Scientist: The target is the bacterial ribosomal silencing factor RsfS: MEPLELAKKVVEILDELKAENIVMLDVKGMTPMCDYFVIATIISPLQSQAIVDRLEQFGKQQKVPRNLEGGPSSKWILVDLGDVIVHLFGKEERLYYNLEELWKRKS

The starting minibinder is: MEEVLEALERARKRISRKFRALLDLTLYEFEAAMEEEEFSVEELEELAERIIDRLERAAEEEEEPPEAMKEIFEMIKEQLGEDLEEYKERARQ

This is the structural model for those sequences.
Amino acid sequence: MEPLELAKKVVEILDELKAENIVMLDVKGMTPMCDYFVIATIISPLQSQAIVDRLEQFGKQQKVPRNLEGGPSSKWILVDLGDVIVHLFGKEERLYYNLEELWKRKS
Amino acid sequence: MEEVLEALERARKRISRKFRALLDLTLYEFEAAMEEEEFSVEELEELAERIIDRLERAAEEEEEPPEAMKEIFEMIKEQLGEDLEEYKERARQ
Repeated sequence: MEPLELAKKVVEILDELKAENIVMLDVKGMTPMCDYFVIATIISPLQSQAIVDRLEQFGKQQKVPRNLEGGPSSKWILVDLGDVIVHLFGKEERLYYNLEELWKRKS
Repeated sequence: MEEVLEALERARKRISRKFRALLDLTLYEFEAAMEEEEFSVEELEELAERIIDRLERAAEEEEEPPEAMKEIFEMIKEQLGEDLEEYKERARQ
């Protein structure tokens, strides 16, 4: 699956599970880690667990990497799907680290 | 920037993906700010301080390996310091 298609499907999964303020960032040229970041705000550990479970199932189906950093109660959870890295933040941590503002300097 | 990239490559398996993501984007931001030359020397110094503060918080919260963090932070601070001195020199011309 092309990296952009993978990222779009991740956005669909996050939207279905009611993650807030979902953004997709093209990070090619800014980091060698992946092609896209997908960033969303989470509001509870239960929601976080559901999202992580769904993303891991999706990654298995697509035969892509599935590396997780952070547990359900973490305020910053990272799911590495290879060409796409998903960042799930609590509201305050999202504002503090502000990855999307760093991306905006690109343009 | 090659020294930072080499340090990242050596330490990559020993540090979190969260830290690597933040590091890559903040260094990109700093380089872009220098290239655009829209910032005063003071503004660029403040940006470097904020970059270090964010990286230090992330390293602490993710419990990154202390030895890897010491090496990486020394390289980052040296590189930012050299970049700032180069920027100051261009501003005098």

All structures and binding effects here are computed, not measured.

The first mutant has E29S and A58V. Binder E29 rests against target L102 and R105, and A58 against target Y97. What happens?

Colleague: The pair is predicted to be advantageous, and becomes the best design so far. S29 touches target L102 and W103, while V58 reaches W76 as well as Y97. Valine may fill the space by those rings better, though either mutation could be responsible.

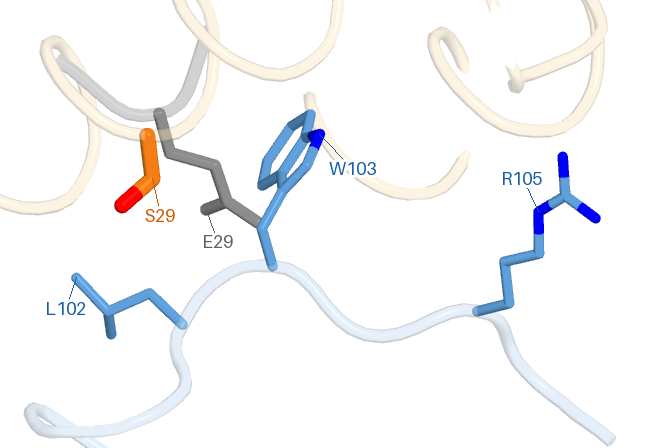
E29S near target L102, W103 and R105, with the old side chain gray, the new one orange and target residues blue. These views use one predicted model apiece and draw its polar contacts as dashes; only those that persist from model to model count as bonds in the text.

Scientist: Building on that, what about E38D and E46T? Loop residue E38 has a backbone hydrogen bond with target R105; E46, in helix 3, has no stable contact.

Colleague: They are predicted to be severely damaging. Neither new residue holds the target, and the binder shifts, pulling its A21 off target M33 and F37. The shorter aspartate might reshape the loop, but the contacts leave the cause unclear.

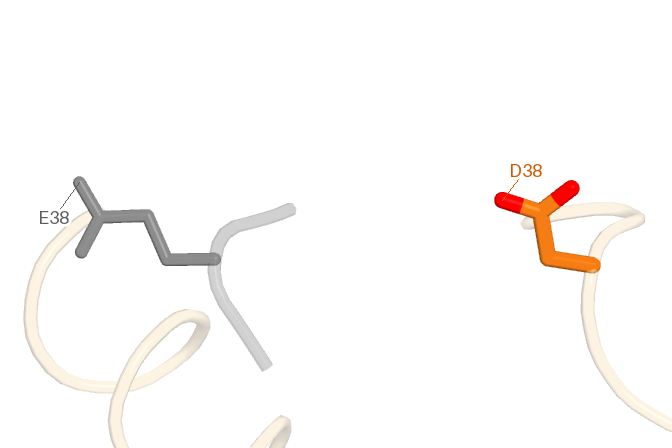
E38D, with the old binder laid onto the new pose and no target residue close enough to draw.

Scientist: And R17F with K18A, in helix 2? R17 forms salt bridges with target E69 and D80 and touches M33, N67 and L78. K18 lies against target E69, W76 and L78, hydrogen bonding to the W76 backbone.

Colleague: Heavy damage is predicted, with no reliable placement of the binder. Removing both positive charges probably leaves this acidic patch without a partner.

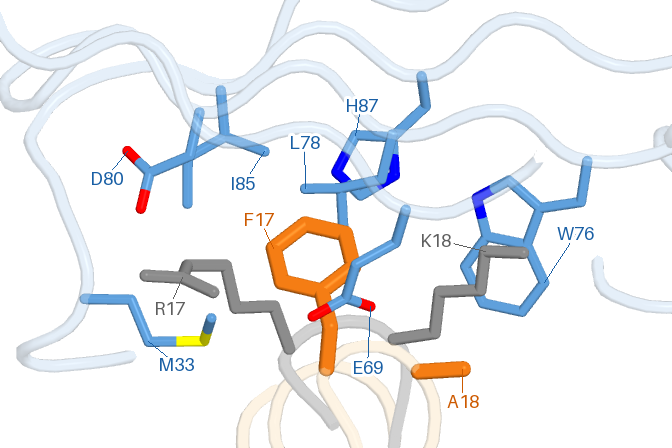
R17F and K18A laid onto the earlier pose, near target M33, E69, W76, L78 and D80.

Scientist: Next come A21Q and F39L. A21 sits against target M33 and F37, and F39 against target R105.

Colleague: This mutant is predicted to be very damaging. Q21 adds target I85 and a hydrogen bond to H87, but L39 has no lasting contact, and binder L22 leaves target Y97. Glutamine may be too large for that mostly hydrophobic spot.

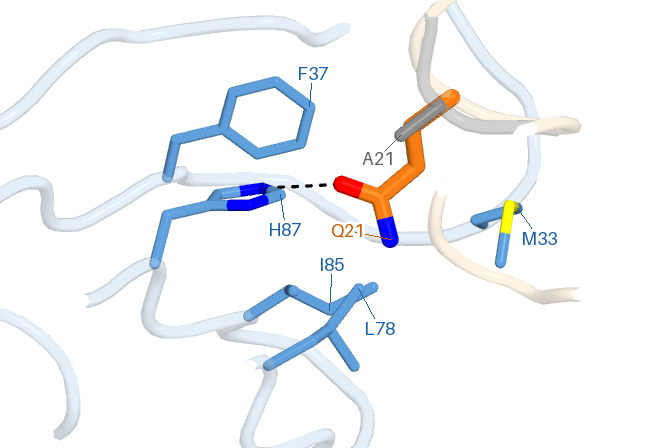
A21Q near target M33, F37, I85 and H87.

Scientist: What of R17G and K18P, replacing the pair that meets target E69, D80 and W76?

Colleague: The prediction is severe damage, again with no dependable pose. Both charges disappear, and glycine and proline may also destabilize the helix.

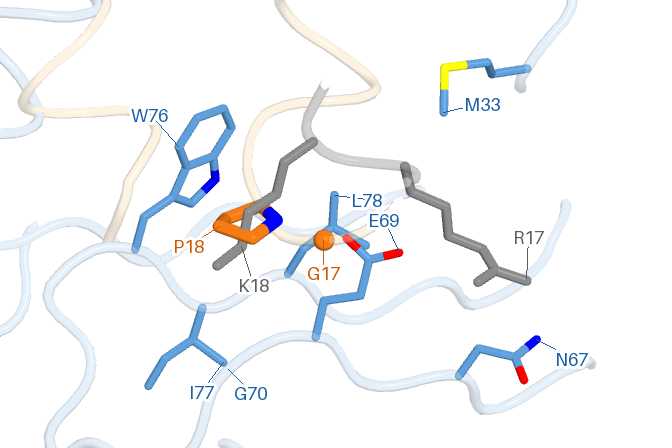
R17G and K18P laid onto the earlier pose, near target N67, E69, W76 and L78.

Scientist: How about E38Q and F39V? Both original loop residues contact target R105.

Colleague: Together they are predicted to be highly damaging. Both contacts vanish and the binder moves, its L25 leaving target T31. The loop may help position helix 2.

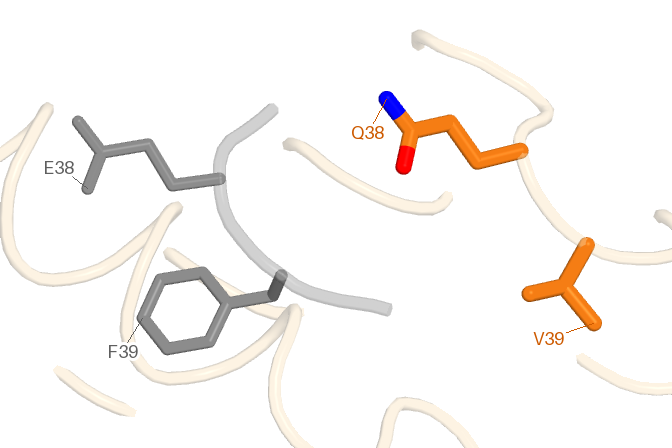
E38Q and F39V, with the old binder laid onto the new pose and no target residue close enough to draw.

Scientist: In helix 3, what do R50E and R54K do? R50 is near the like-charged target K106. R54 lies against target Y96 and Y97, hydrogen bonding to the Y96 backbone.

Colleague: They are predicted to do major damage. The binder repositions, and neither new residue keeps a contact. Removing a repulsion might be expected to help, so simple charge pairing doesn't explain this.

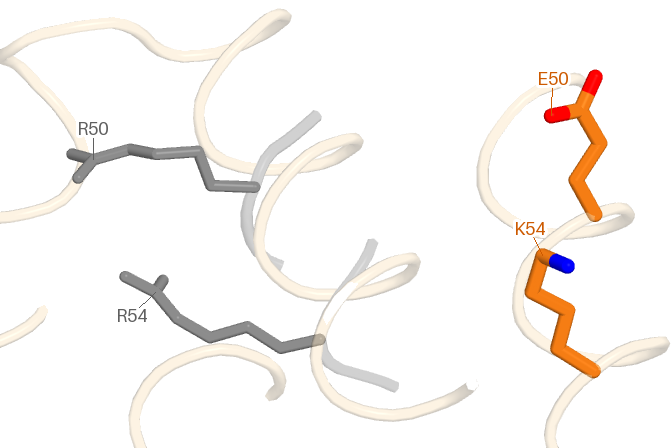
R50E and R54K, with the old binder laid onto the new pose and no target residue close enough to draw.

Scientist: And R57H with E62D? R57 rests on target Y96 and Y97, while E62 is near another acid, target E69.

Colleague: That combination is predicted to be strongly damaging. The pose changes, leaving both new residues without steady partners. Histidine may be too short to cover the tyrosines, although D62 could contribute.

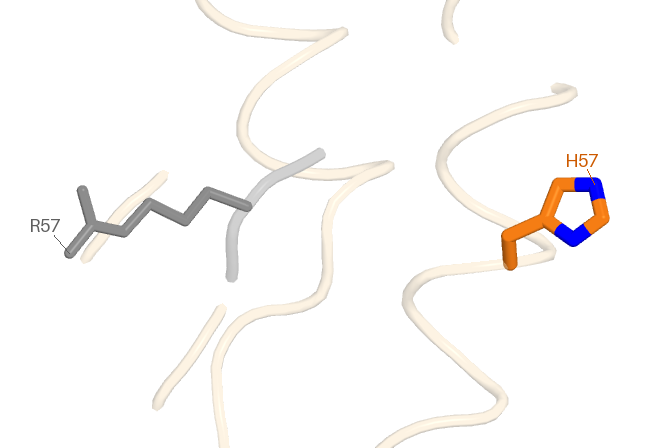
R57H, with the old binder laid onto the new pose and no target residue close enough to draw.

Scientist: Consider E38L and V58I. E38 has that backbone bond with target R105, and V58 touches target W76 and Y97.

Colleague: A severely damaging effect is predicted. The binder shifts and both positions disengage. Isoleucine might crowd the rings, but all three mutants altering E38 move similarly, so the loop is also suspect.

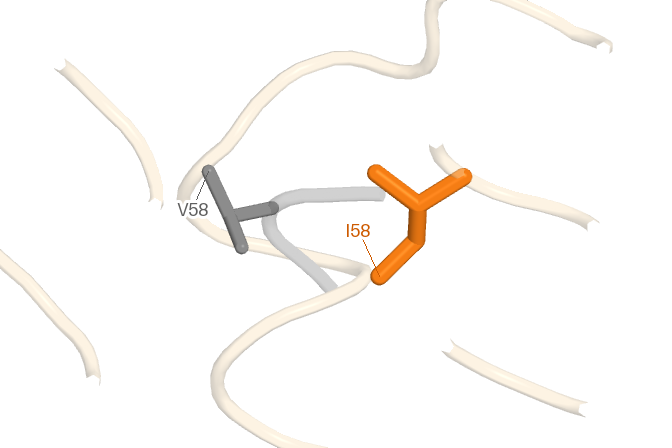
V58I, with the old binder laid onto the new pose and no target residue close enough to draw.

Scientist: What about Y28I and R57I? Y28 contacts target M30, and R57 the two target tyrosines.

Colleague: These are predicted to be damaging. I28 keeps target M30 and adds K106, but I57 only grazes Y96. Position 57 seems to need a longer side chain.

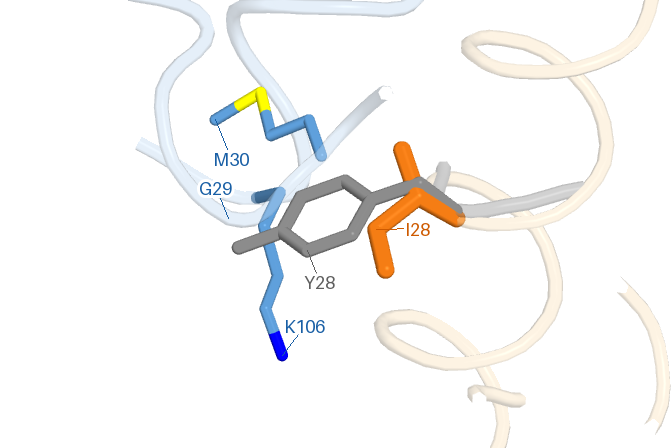
Y28I near target G29, M30 and K106.

Scientist: Now A32Q with F39L. A32, in helix 2, has no regular partner, and F39 leans on target R105.

Colleague: This mutant is predicted to be advantageous and takes over as the best design so far. Q32 lies against target R105 and hydrogen bonds to S107, while L39 just brushes R105. Binder S29 gains a hydrogen bond to R105, and E38 loses its own. Glutamine's polar reach plausibly suits the target's tail. F39L also accompanied A21Q, which points toward Q21 as the trouble there.

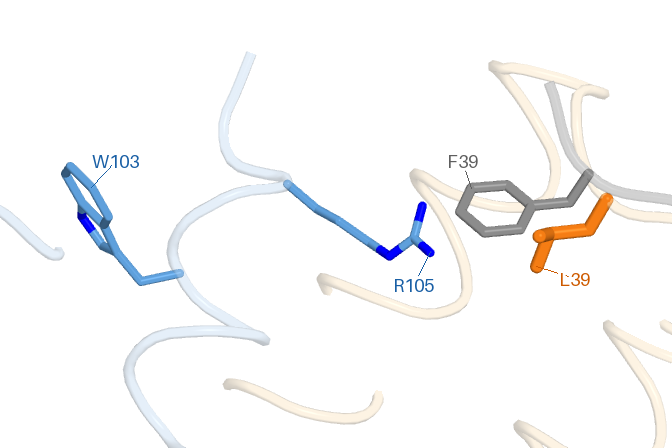
F39L near target W103 and R105.

Scientist: From that design, what about R20L and R54K? R20 touches target M33. R54 rests on target Y96 and Y97, now bonding to the Y97 backbone.

Colleague: Both together are predicted to be tolerated, with little change, so the best design so far stays. L20 and K54 preserve those contacts. Leucine suits a methionine neighbor, and lysine can still donate the hydrogen bond. That casts suspicion on R50E in the earlier pairing, though the background differs.

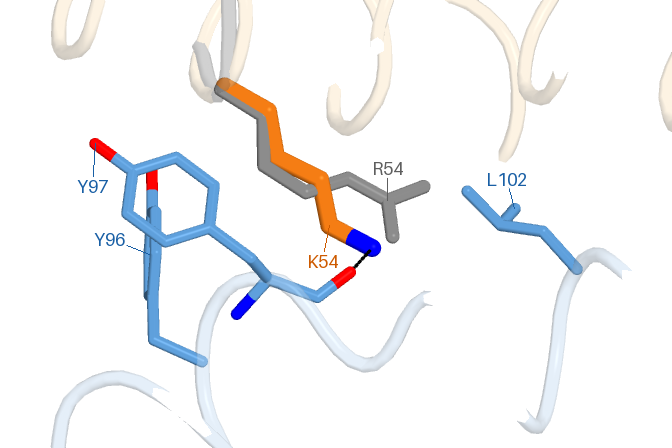
R54K near target Y96, Y97 and L102.

Scientist: And Y28R with A33T? Y28 now spans target G29, M30 and K106, and A33 touches target R105.

Colleague: Damaging, the prediction says. R28 retains only target M30, T33 hardly reaches R105, and binder E36 loses its salt bridge to R105. Another positive charge may fit poorly beside the target's basic tail.

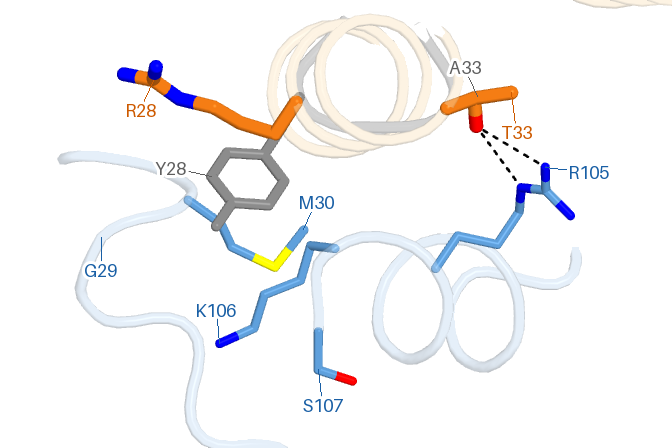
Y28R and A33T near target G29, M30, R105 and K106.

Scientist: Then K18Q and S29T? K18 contacts target E69, W76 and L78. S29 touches target L102 and hydrogen bonds to R105.

Colleague: The pair is predicted to be damaging. Q18 keeps target W76 and L78 but loses E69. T29 bonds to the target L102 backbone instead, and binder Q32 and A33 come off R105. The lost charge or the added methyl could be responsible.

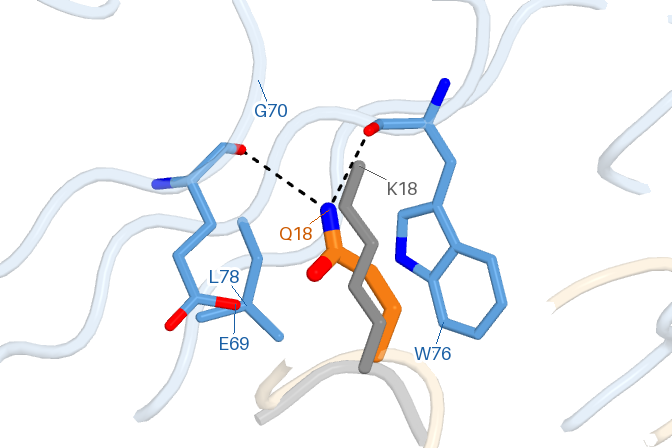
K18Q near target E69, G70, W76 and L78.

Scientist: How do D24Y and S29N fare? D24 hydrogen bonds to target T31, and S29 to target R105.

Colleague: They are predicted to be damaging. Y24 spreads over target T31, P32 and M33 without the hydrogen bond. N29 keeps serine's contacts, though binder A33 leaves R105. The extra packing may not repay the lost bond.

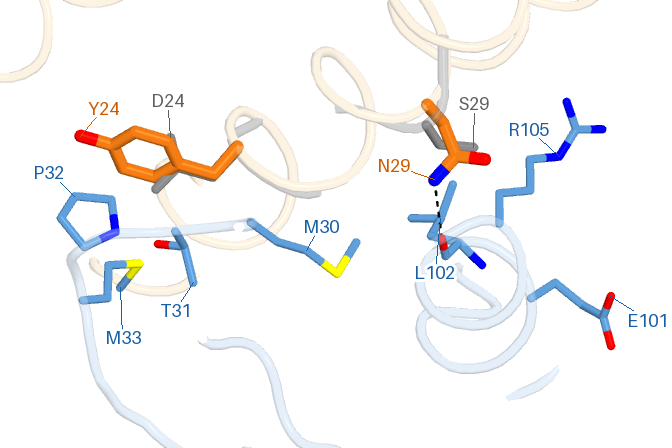
D24Y and S29N near target T31, P32, M33, L102 and R105.

Scientist: What about A21F and D53F? A21 nestles against target M33 and F37, while D53 only skims target Y96.

Colleague: The predicted damage is large. F21 adds target T31, C34, L78 and I85, and F53 finds no steady partner. Binder R17, L22 and L25 each lose a contact, suggesting that bulk at 21 pushes its neighbors away, as glutamine may have.

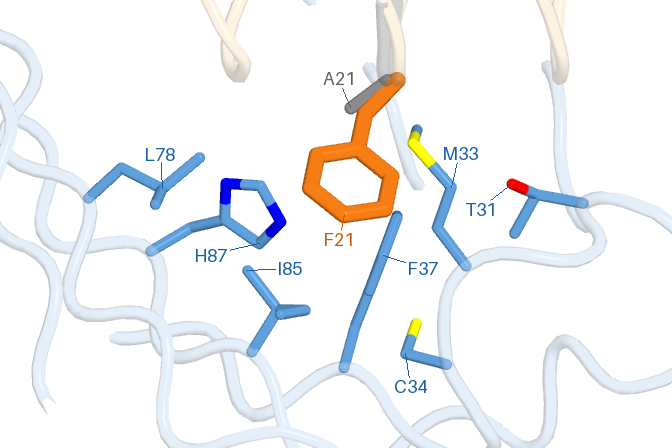
A21F near target T31, M33, C34, F37, L78 and I85.

Scientist: And R54M with R57K? Both arginines lie on target Y96 and Y97; R54 bonds to the Y97 backbone, and R57 forms a salt bridge with target E93.

Colleague: They are predicted to be tolerated, making no clear difference, and are not carried forward. Both polar links go, but M54 and K57 still cover the tyrosines. Long side chains against those rings seem to be what matters.

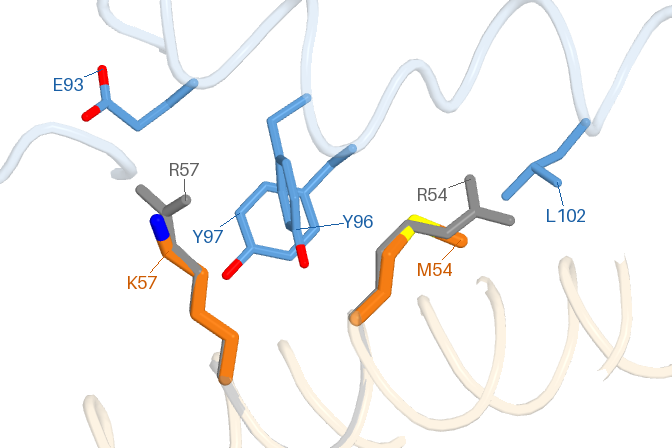
R54M and R57K near target E93, Y96, Y97 and L102.

Scientist: Which design is best overall?

Colleague: The one with E29S, A32Q, F39L and A58V, predicted to be far better than the start, with a confidently modelled interface: MEEVLEALERARKRISRKFRALLDLTLYSFEQAMEEEELSVEELEELAERIIDRLERVAEEEEEPPEAMKEIFEMIKEQLGEDLEEYKERARQ

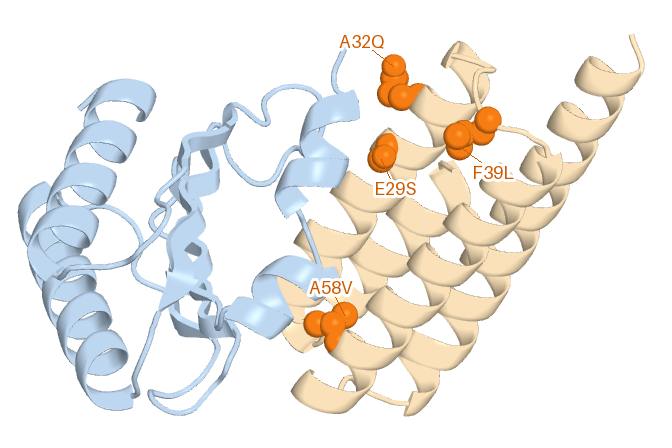
The final complex, with the target pale blue, the binder pale orange and side chains differing from the start as orange spheres.

Scientist: So what does this target want from a binder?

Colleague: The predictions favor positive R17 and K18 facing target E69 and D80, small A21 against target M33 and F37, and hydrophobic L25 among target M30, F37, L99 and L102. They favor keeping D24 for its bond to target T31 and Y28 over target M30. Toward target R105 and S107, polar S29 and Q32, small A33 and acidic E36 fit well. Target Y96 and Y97 suit long side chains at binder 54 and 57, with valine at 58 reaching target W76.

The predictions argue against bulk at binder 21, removing the charges at 17 and 18, shortening 57, and replacing E38 or R50. Since mutations came in pairs, each individual preference remains an inference.